# Antibody variants against an Antrihabitans DUF3263 domain-containing protein

Target sequence: MKNPENTSRLMLDFACSWRRFGGGPDEDIMVRFGLTAPEYFSRLEGIVKAGHHNLDEQTATEILKVCRRRLWTYRTGHDSLRAPA

Starting Fv, numbered sequentially along each chain: VH: QVQLQQSGPGLVKPSQTLSLTCGISGDSISSSDSDLNWLRQSPSRGLEWLGRTYYRGRWYNDYAVSMKSRITINPDTSRNQFSLQLNSVTPEDTAVYYCARIGFDPSSEEEGQTEVWGRGTLVTVSS VL: QSVLTQPPSASGTPGQRVTISCSGSSSNIGLSMTNWYQQVPGKPPKLLIYYNKRRPSGVSDRFSGSKSGTSASLAISGLQSEDEADYYCEAWDRSLKEPVFGGGTKLTVL

Folding the sequences together gives this model.
Amino acid sequence: MKNPENTSRLMLDFACSWRRFGGGPDEDIMVRFGLTAPEYFSRLEGIVKAGHHNLDEQTATEILKVCRRRLWTYRTGHDSLRAPA
Amino acid sequence: QVQLQQSGPGLVKPSQTLSLTCGISGDSISSSDSDLNWLRQSPSRGLEWLGRTYYRGRWYNDYAVSMKSRITINPDTSRNQFSLQLNSVTPEDTAVYYCARIGFDPSSEEEGQTEVWGRGTLVTVSS
Amino acid sequence: QSVLTQPPSASGTPGQRVTISCSGSSSNIGLSMTNWYQQVPGKPPKLLIYYNKRRPSGVSDRFSGSKSGTSASLAISGLQSEDEADYYCEAWDRSLKEPVFGGGTKLTVL
Repeated sequence: MKNPENTSRLMLDFACSWRRFGGGPDEDIMVRFGLTAPEYFSRLEGIVKAGHHNLDEQTATEILKVCRRRLWTYRTGHDSLRAPA
Repeated sequence: QVQLQQSGPGLVKPSQTLSLTCGISGDSISSSDSDLNWLRQSPSRGLEWLGRTYYRGRWYNDYAVSMKSRITINPDTSRNQFSLQLNSVTPEDTAVYYCARIGFDPSSEEEGQTEVWGRGTLVTVSS
Repeated sequence: QSVLTQPPSASGTPGQRVTISCSGSSSNIGLSMTNWYQQVPGKPPKLLIYYNKRRPSGVSDRFSGSKSGTSASLAISGLQSEDEADYYCEAWDRSLKEPVFGGGTKLTVL
């Protein structure tokens, strides 16, 4: 069983890398963390809001904005309504 | 502050078309990242989602599978409102009808989301 | 029949903890986030919990949500008379491509 703090750190590193690119593909999230994308972004938002992340304020704000937008798309189904051509 | 105002007749005869409108104040109906929903509620079937319209470069509609053959939801940008039309109603369509806006608001500091419901309109389908 | 299954009623006395279950499937609760609505008679539903466990501004921390597998649960601690209402669960269904609701649970505060 993985160390929860180590998993949180890995999630934050991935989030930092993808924060300006929409937060990362669903497939990569599943492969890396074993989480569905909605679960990942919900946990990630919680980690960043709790303040135990050591991120600067700008990076934390960018990640929170990505989380909230992604979660809204899953809530409303918009992530799956427009299939690629 | 976004608010929704519903209007429409409360009595409709069987086989006719039920028509309701929902006006929006405090934001544009064309605001991206918002969905404009119609729902209904009756004692026998509980809360049911009927469909939505939304603007993403153009207007789109999604309708519940059970309603698809009878329902139309239209935006009216000039009046900042959206409508529900349900054809060929029967007494089983008697319900309280709600409009609701589910939006993403990047200026919201806490959730990024907003959700606003109309007050509801009782529509009775009866001879 | 509603797509999500809730008990039709629940009850408790002031100060107690009450839970309301919501059973779904892999196509809705299993793959998607669960939301909860409170509805006081004569009023529209009000969003109480979203994304399984988050509370909108203004919702008491006495309300909490959780999800396990294809089931979700709403817990109300420190039960108060004003909690007497109908409670609905809701989730996006990926197969139907629409939101689906539970049948509602009438909570009575004794």

All structures and binding outcomes here are computed predictions, not measurements.

## 1. VH p.Asp35Leu/p.Phe104Asp

VH Asp35, in CDR-H1, hydrogen-bonds to target His78, while VH Phe104, in CDR-H3, lies against target Arg68, Arg69 and Trp72. The changes seem to do nothing for predicted binding, so the starting design remains the current lead.

Leu35 packs against target Trp72, Thr76 and His78. Asp104 keeps the Trp72 contact and forms a salt bridge with Arg68, but VH Asp33 loses its bridge to Arg69. Gains and losses may cancel.

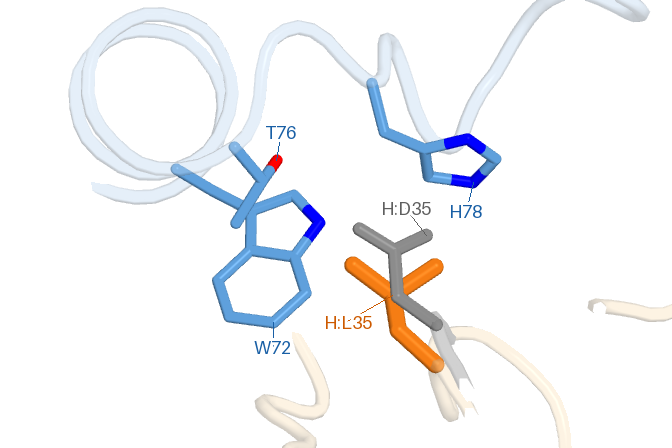
VH p.Asp35Leu with target Trp72, Thr76 and His78; close-ups show old side chains in gray, new ones in orange and target residues in blue. The close-ups each come from a single predicted structure, whose polar contacts are dashed; the text counts only contacts that most of the models share.

## 2. VH p.Tyr54Ile / VL p.Arg94Tyr

VH Tyr54, in CDR-H2, rests on target His78 and hydrogen-bonds to Arg82. VL Arg94, in CDR-L3, pairs with target Asp79. Against the current lead, this mutant keeps predicted affinity at baseline and is set aside.

Ile54 retains only the His78 contact. Tyr94 hydrogen-bonds to target Asp79 and packs against it and Ser80, perhaps compensating for the lost charge pair.

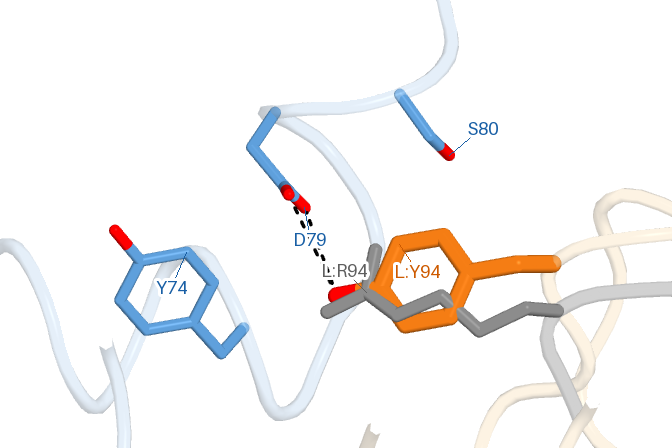
VL p.Arg94Tyr with target Tyr74, Asp79 and Ser80.

## 3. VH p.Gln113Glu / VL p.Arg54Lys

VH Gln113, in CDR-H3, touches target Trp72 and hydrogen-bonds to Arg75. VL Arg54, in CDR-L2, bonds to target Glu45 and the Ser42 backbone, close to the like-charged Lys49. With these changes, computed affinity holds, and the lead stays.

Glu113 turns its hydrogen bond into a salt bridge, while Lys54 keeps only the Glu45 bridge. Both substitutions are conservative, which probably explains the tolerance.

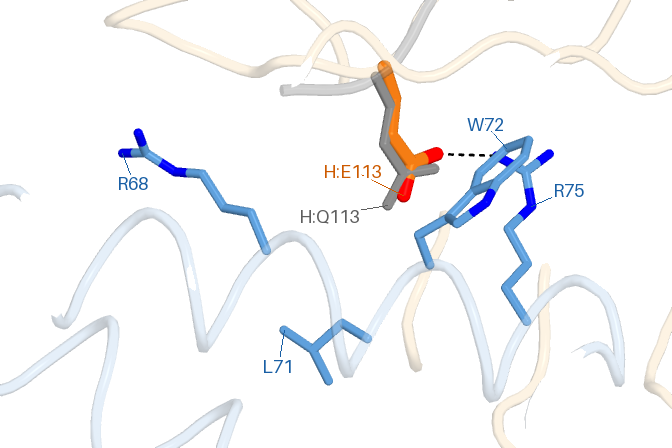
VH p.Gln113Glu with target Arg68, Leu71, Trp72 and Arg75.

## 4. VH p.Arg52Ser / VL p.Arg94Trp

VH Arg52, in CDR-H2, hydrogen-bonds to the backbone of target Thr76, and VL Arg94 bridges to Asp79. The pair seems to hurt predicted binding severely and is dropped.

The mutant has no reliable binding mode from which to read contacts. Serine is probably too short to reach Thr76, and tryptophan may crowd the Asp79 loop, but their effects cannot be separated.

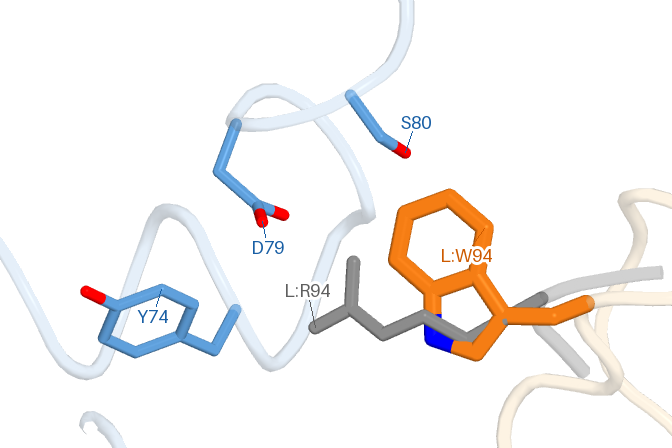
VL p.Arg94Trp laid onto the earlier design's pose, with target Tyr74, Asp79 and Ser80.

## 5. VH p.Ser107Asp/p.Gly112Pro

Both positions lie in CDR-H3, where Ser107 has no consistent partner and Gly112 only grazes target Arg68. Relative to the current lead, the changes raise predicted affinity, and both are carried forward.

Asp107 forms a salt bridge with target Lys65, and Pro112 packs against Arg68. The backbone hydrogen bonding to Arg68 passes from VH Glu109 and Glu110 to VH Pro106. An acid suits this basic helix, and proline may stiffen the loop, though neither change is tested alone.

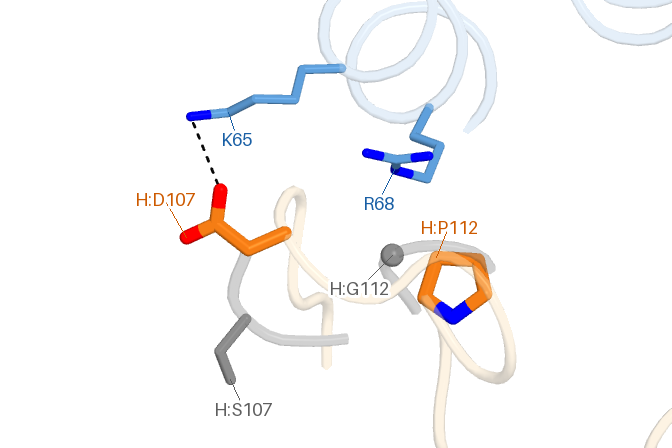
VH p.Ser107Asp/p.Gly112Pro with target Lys65 and Arg68.

## 6. VH p.Pro106Ala/p.Asp107Asn

VH Pro106 bonds to target Arg68 through its backbone, and Asp107 pairs with Lys65. Modelled affinity holds after these changes, so the lead is kept.

Ala106 preserves the backbone bond, and Asn107 hydrogen-bonds to target Lys65. A neutral polar partner for that lysine appears sufficient.

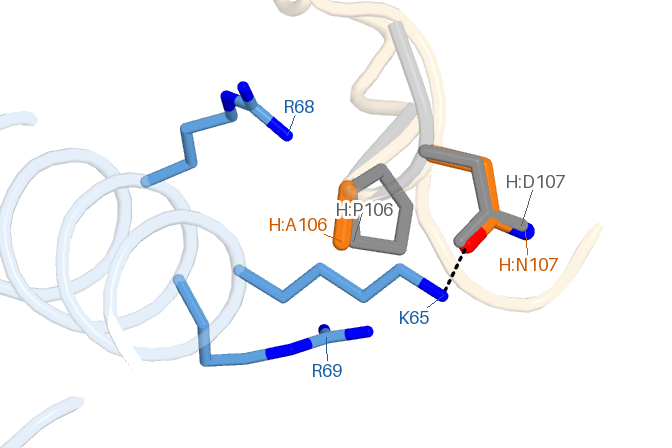
VH p.Pro106Ala/p.Asp107Asn with target Lys65, Arg68 and Arg69.

## 7. VH p.Asp35Thr/p.Ser108Thr

VH Asp35 packs against and hydrogen-bonds to target His78, while Ser108, in CDR-H3, skims Arg68. The changes seem to hurt predicted binding and are discarded.

Thr35 touches His78 without the hydrogen bond, and Thr108 remains peripheral. VH Tyr54 also loses its His78 packing, and VL Arg94 its Asp79 bridge. Leucine at 35 gave up the same hydrogen bond without apparent cost but added packing, so threonine may simply offer too little in exchange.

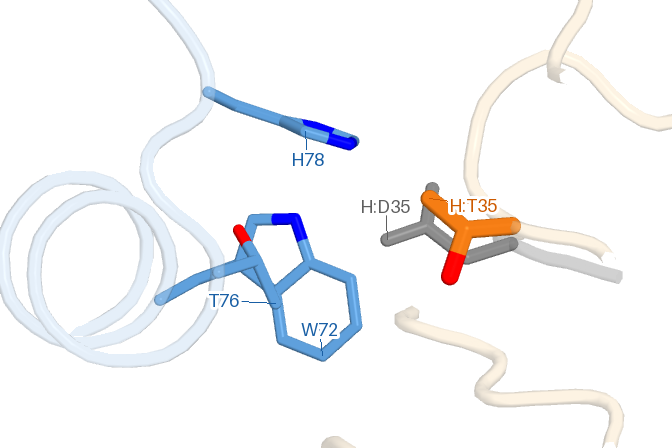
VH p.Asp35Thr with target Trp72, Thr76 and His78.

## 8. VH p.Phe104Leu / VL p.Arg54Gln

VH Phe104 covers target Arg68, Arg69 and Trp72, and VL Arg54 pairs with Glu45. Compared with the current lead, the mutant leaves predicted affinity at baseline and is not retained.

The binder shifts on the target. Leu104 makes a backbone hydrogen bond to Trp72, Gln54 bonds to Glu45 and Lys49, and VH Asp105 takes over the Arg69 salt bridge from VH Asp33. Nearby acids seem able to stand in for one another.

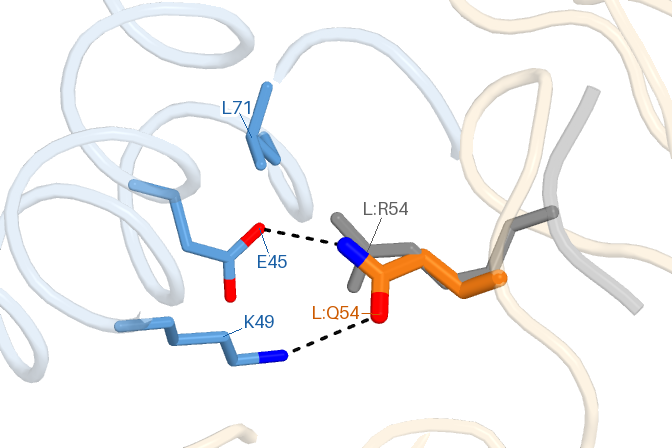
VL p.Arg54Gln with target Glu45, Lys49 and Leu71.

## 9. VH p.Ser108Ala / VL p.Arg54Glu

VH Ser108 brushes target Arg68, and VL Arg54 bridges to Glu45. With this pair, expected affinity holds, and the lead is unchanged.

Ala108 stays marginal, while Glu54 puts a negative charge beside target Glu45. Tolerance of even a charge reversal suggests that this salt bridge contributes little.

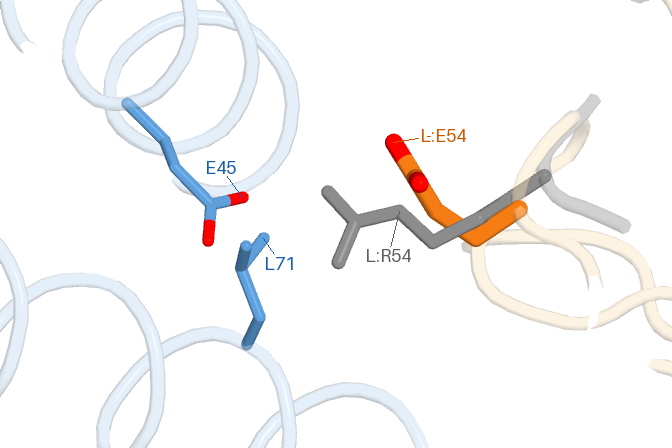
VL p.Arg54Glu with target Glu45 and Leu71.

## 10. VH p.Ile102Leu/p.Phe104Tyr

In CDR-H3, Ile102 leans on target Arg75, and Phe104 on Arg68, Arg69 and Trp72. The changes seem to make no difference to predicted binding and are left behind.

Leu102 additionally reaches Trp72. Tyr104 keeps the ring's contacts and hydrogen-bonds to the Arg69 backbone, a bond that may merely replace one to water.

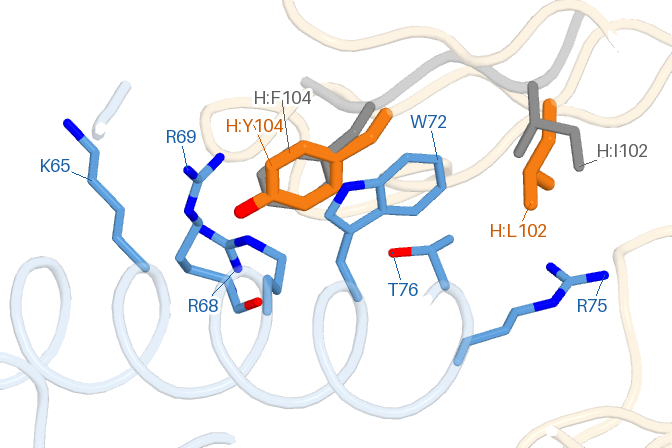
VH p.Ile102Leu/p.Phe104Tyr with target Lys65, Arg68, Arg69, Trp72, Arg75 and Thr76.

## 11. VH p.Asp35Asn / VL p.Met33Leu

VH Asp35 engages target His78, and VL Met33, in CDR-L1, sits against target Pro38 and Leu71. Taking the current lead as baseline, predicted affinity is level, so neither change is adopted.

Asn35 keeps the hydrogen bond and Leu33 both nonpolar contacts. Position 35 apparently needs no charge.

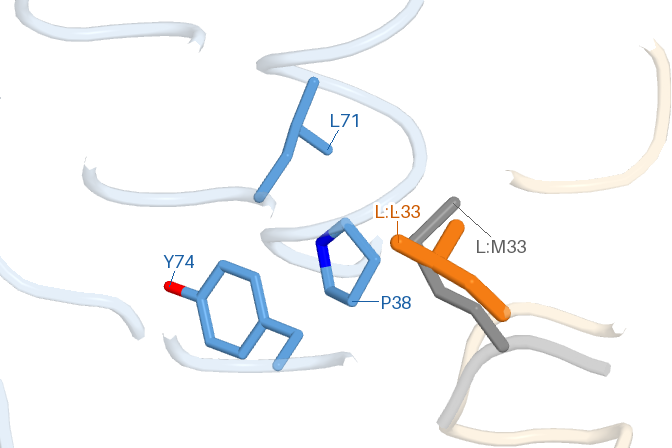
VL p.Met33Leu with target Pro38, Leu71 and Tyr74.

## 12. VH p.Glu109Pro / VL p.Ser32Phe

VH Glu109, in CDR-H3, lightly touches target Lys49 and Arg68, while VL Ser32, in CDR-L1, has no regular contact. Computed affinity holds with these changes, and the lead stands.

Pro109 stays at the margin, and Phe32 only grazes target Tyr74, probably too little to matter. VL Arg94 loses its Asp79 bridge at no evident cost.

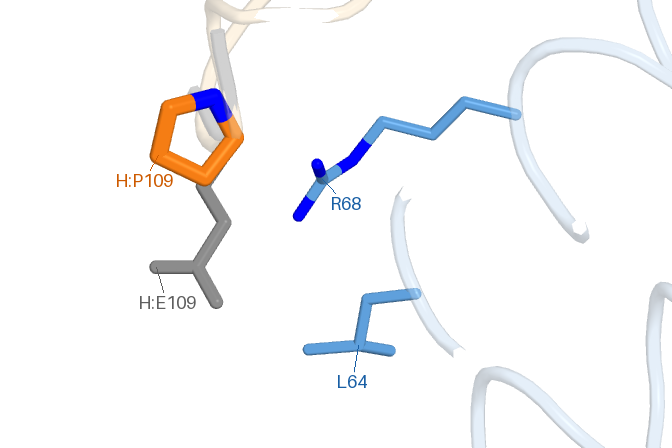
VH p.Glu109Pro with target Leu64 and Arg68.

## 13. VH p.Ile102Tyr/p.Ser108Ala

VH Ile102 packs against target Arg75, and Ser108 sits at the fringe of Arg68. The changes seem to help predicted binding, and the mutant becomes the current lead.

Tyr102 only brushes target Trp72 and Ala108 only brushes Arg68, although VL Met33 gains packing against Tyr74. These contacts do not readily explain the improvement. Ala108 brought no gain in mutant 9, hinting at Tyr102, but it had a different partner change there.

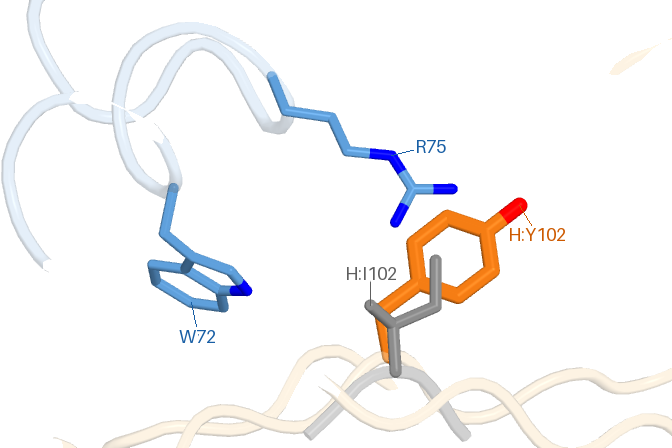
VH p.Ile102Tyr with target Trp72 and Arg75.

## 14. VH p.Phe104Leu / VL p.Met33Leu

VH Phe104 contacts target Arg68, Arg69 and Trp72, and VL Met33 now spans Pro38, Leu71, Tyr74 and Arg75. Against the current lead, the two leucines keep modelled affinity at baseline and are not carried forward.

Leu104 preserves the packing, while Leu33 cedes the Arg75 contact to VL Asn35. A medium-sized nonpolar side chain appears adequate at both sites.

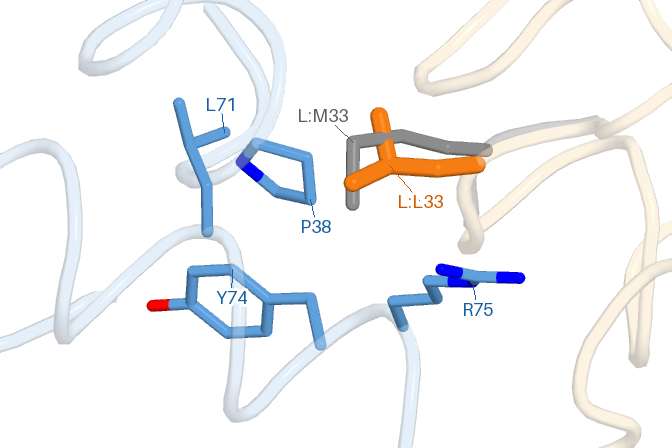
VL p.Met33Leu with target Pro38, Leu71, Tyr74 and Arg75.

## 15. VH p.Arg56Lys/p.Phe104Trp

VH Arg56, in CDR-H2, hydrogen-bonds to target His78, and Phe104 rests on Arg68, Arg69 and Trp72. As a result of these changes, predicted affinity decreases, so the lead is retained.

Lys56 loses the bond and only skims target His78 and Arg82. Trp104 keeps its packing and adds a hydrogen bond to the Arg68 backbone. Losing arginine's reach is a plausible cause, though tryptophan's bulk could also be responsible.

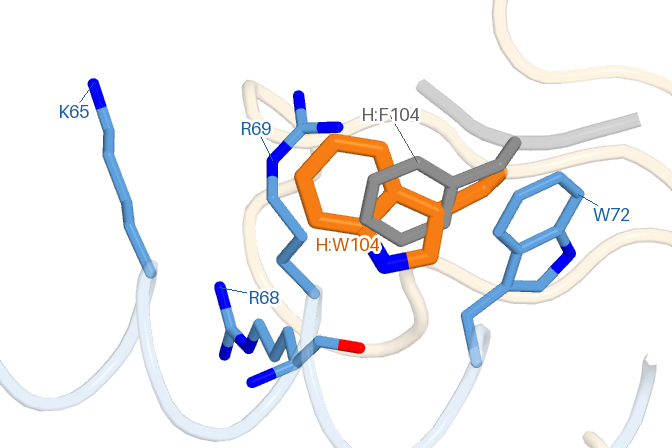
VH p.Phe104Trp with target Lys65, Arg68, Arg69 and Trp72.

## 16. VH p.Asp33Asn/p.Arg52Thr

VH Asp33, in CDR-H1, pairs with target Arg69, and Arg52 bonds to the Thr76 backbone. The changes seem to hurt predicted binding and are not kept.

Asn33 just grazes target Leu81, and Thr52 has no stable partner. VH Arg56 gains bonds to the Asp79 and Ser80 backbone, but VH Tyr60, VL Trp92 and VL Arg94 lose contacts with Arg82, Leu81 and Asp79, respectively. Mutant 1 tolerated losing the Asp33 bridge, whereas both mutants lacking Arg52 fare worse, which implicates the arginine without isolating it.

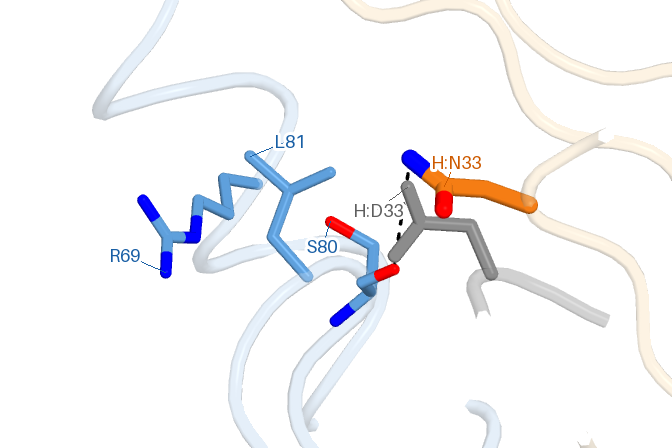
VH p.Asp33Asn with target Arg69, Ser80 and Leu81.

## What the predictions favor

The best design is mutant 13, carrying VH p.Ile102Tyr/p.Ser107Asp/p.Ser108Ala/p.Gly112Pro. It is predicted to bind better than the starting Fv, with moderate confidence in its interface.

Final sequences: VH: QVQLQQSGPGLVKPSQTLSLTCGISGDSISSSDSDLNWLRQSPSRGLEWLGRTYYRGRWYNDYAVSMKSRITINPDTSRNQFSLQLNSVTPEDTAVYYCARYGFDPDAEEEPQTEVWGRGTLVTVSS VL: QSVLTQPPSASGTPGQRVTISCSGSSSNIGLSMTNWYQQVPGKPPKLLIYYNKRRPSGVSDRFSGSKSGTSASLAISGLQSEDEADYYCEAWDRSLKEPVFGGGTKLTVL

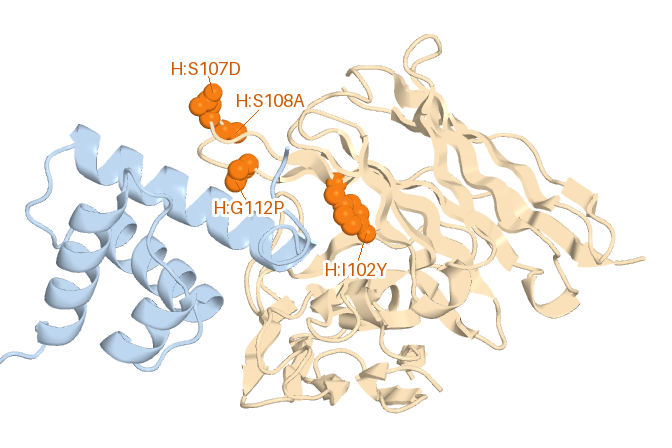
The final complex, with the target in pale blue, the binder in pale orange and side chains that differ from the start as orange spheres.

Along the target's basic helix, the predictions favor acidic or polar partners: VH Asp107 or Asn107 for Lys65, VH Asp33 for Arg69, and VH Gln113, VH Glu115 and VL Tyr37 for Arg75. Packing comes from VH Pro112 against Arg68, phenylalanine, tyrosine or leucine at VH 104 against Trp72, VL Tyr51 against Leu71 and Arg75, and methionine or leucine at VL 33 against Pro38, Leu71 and Tyr74. VH Tyr102 and Ala108 are favored together, for unclear reasons.

At the target's Thr76–Arg82 stretch, the predictions favor long hydrogen-bond donors, VH Arg52 and Arg56, with aspartate or asparagine at VH 35 facing His78 and VL Trp92 supplying aromatic packing. The salt bridges from VL 54 and VL 94 look dispensable.

On the evidence of paired changes only, the things to avoid are short side chains at VH 52, with or without tryptophan at VL 94, and the combinations VH p.Asp35Thr/p.Ser108Thr and VH p.Arg56Lys/p.Phe104Trp.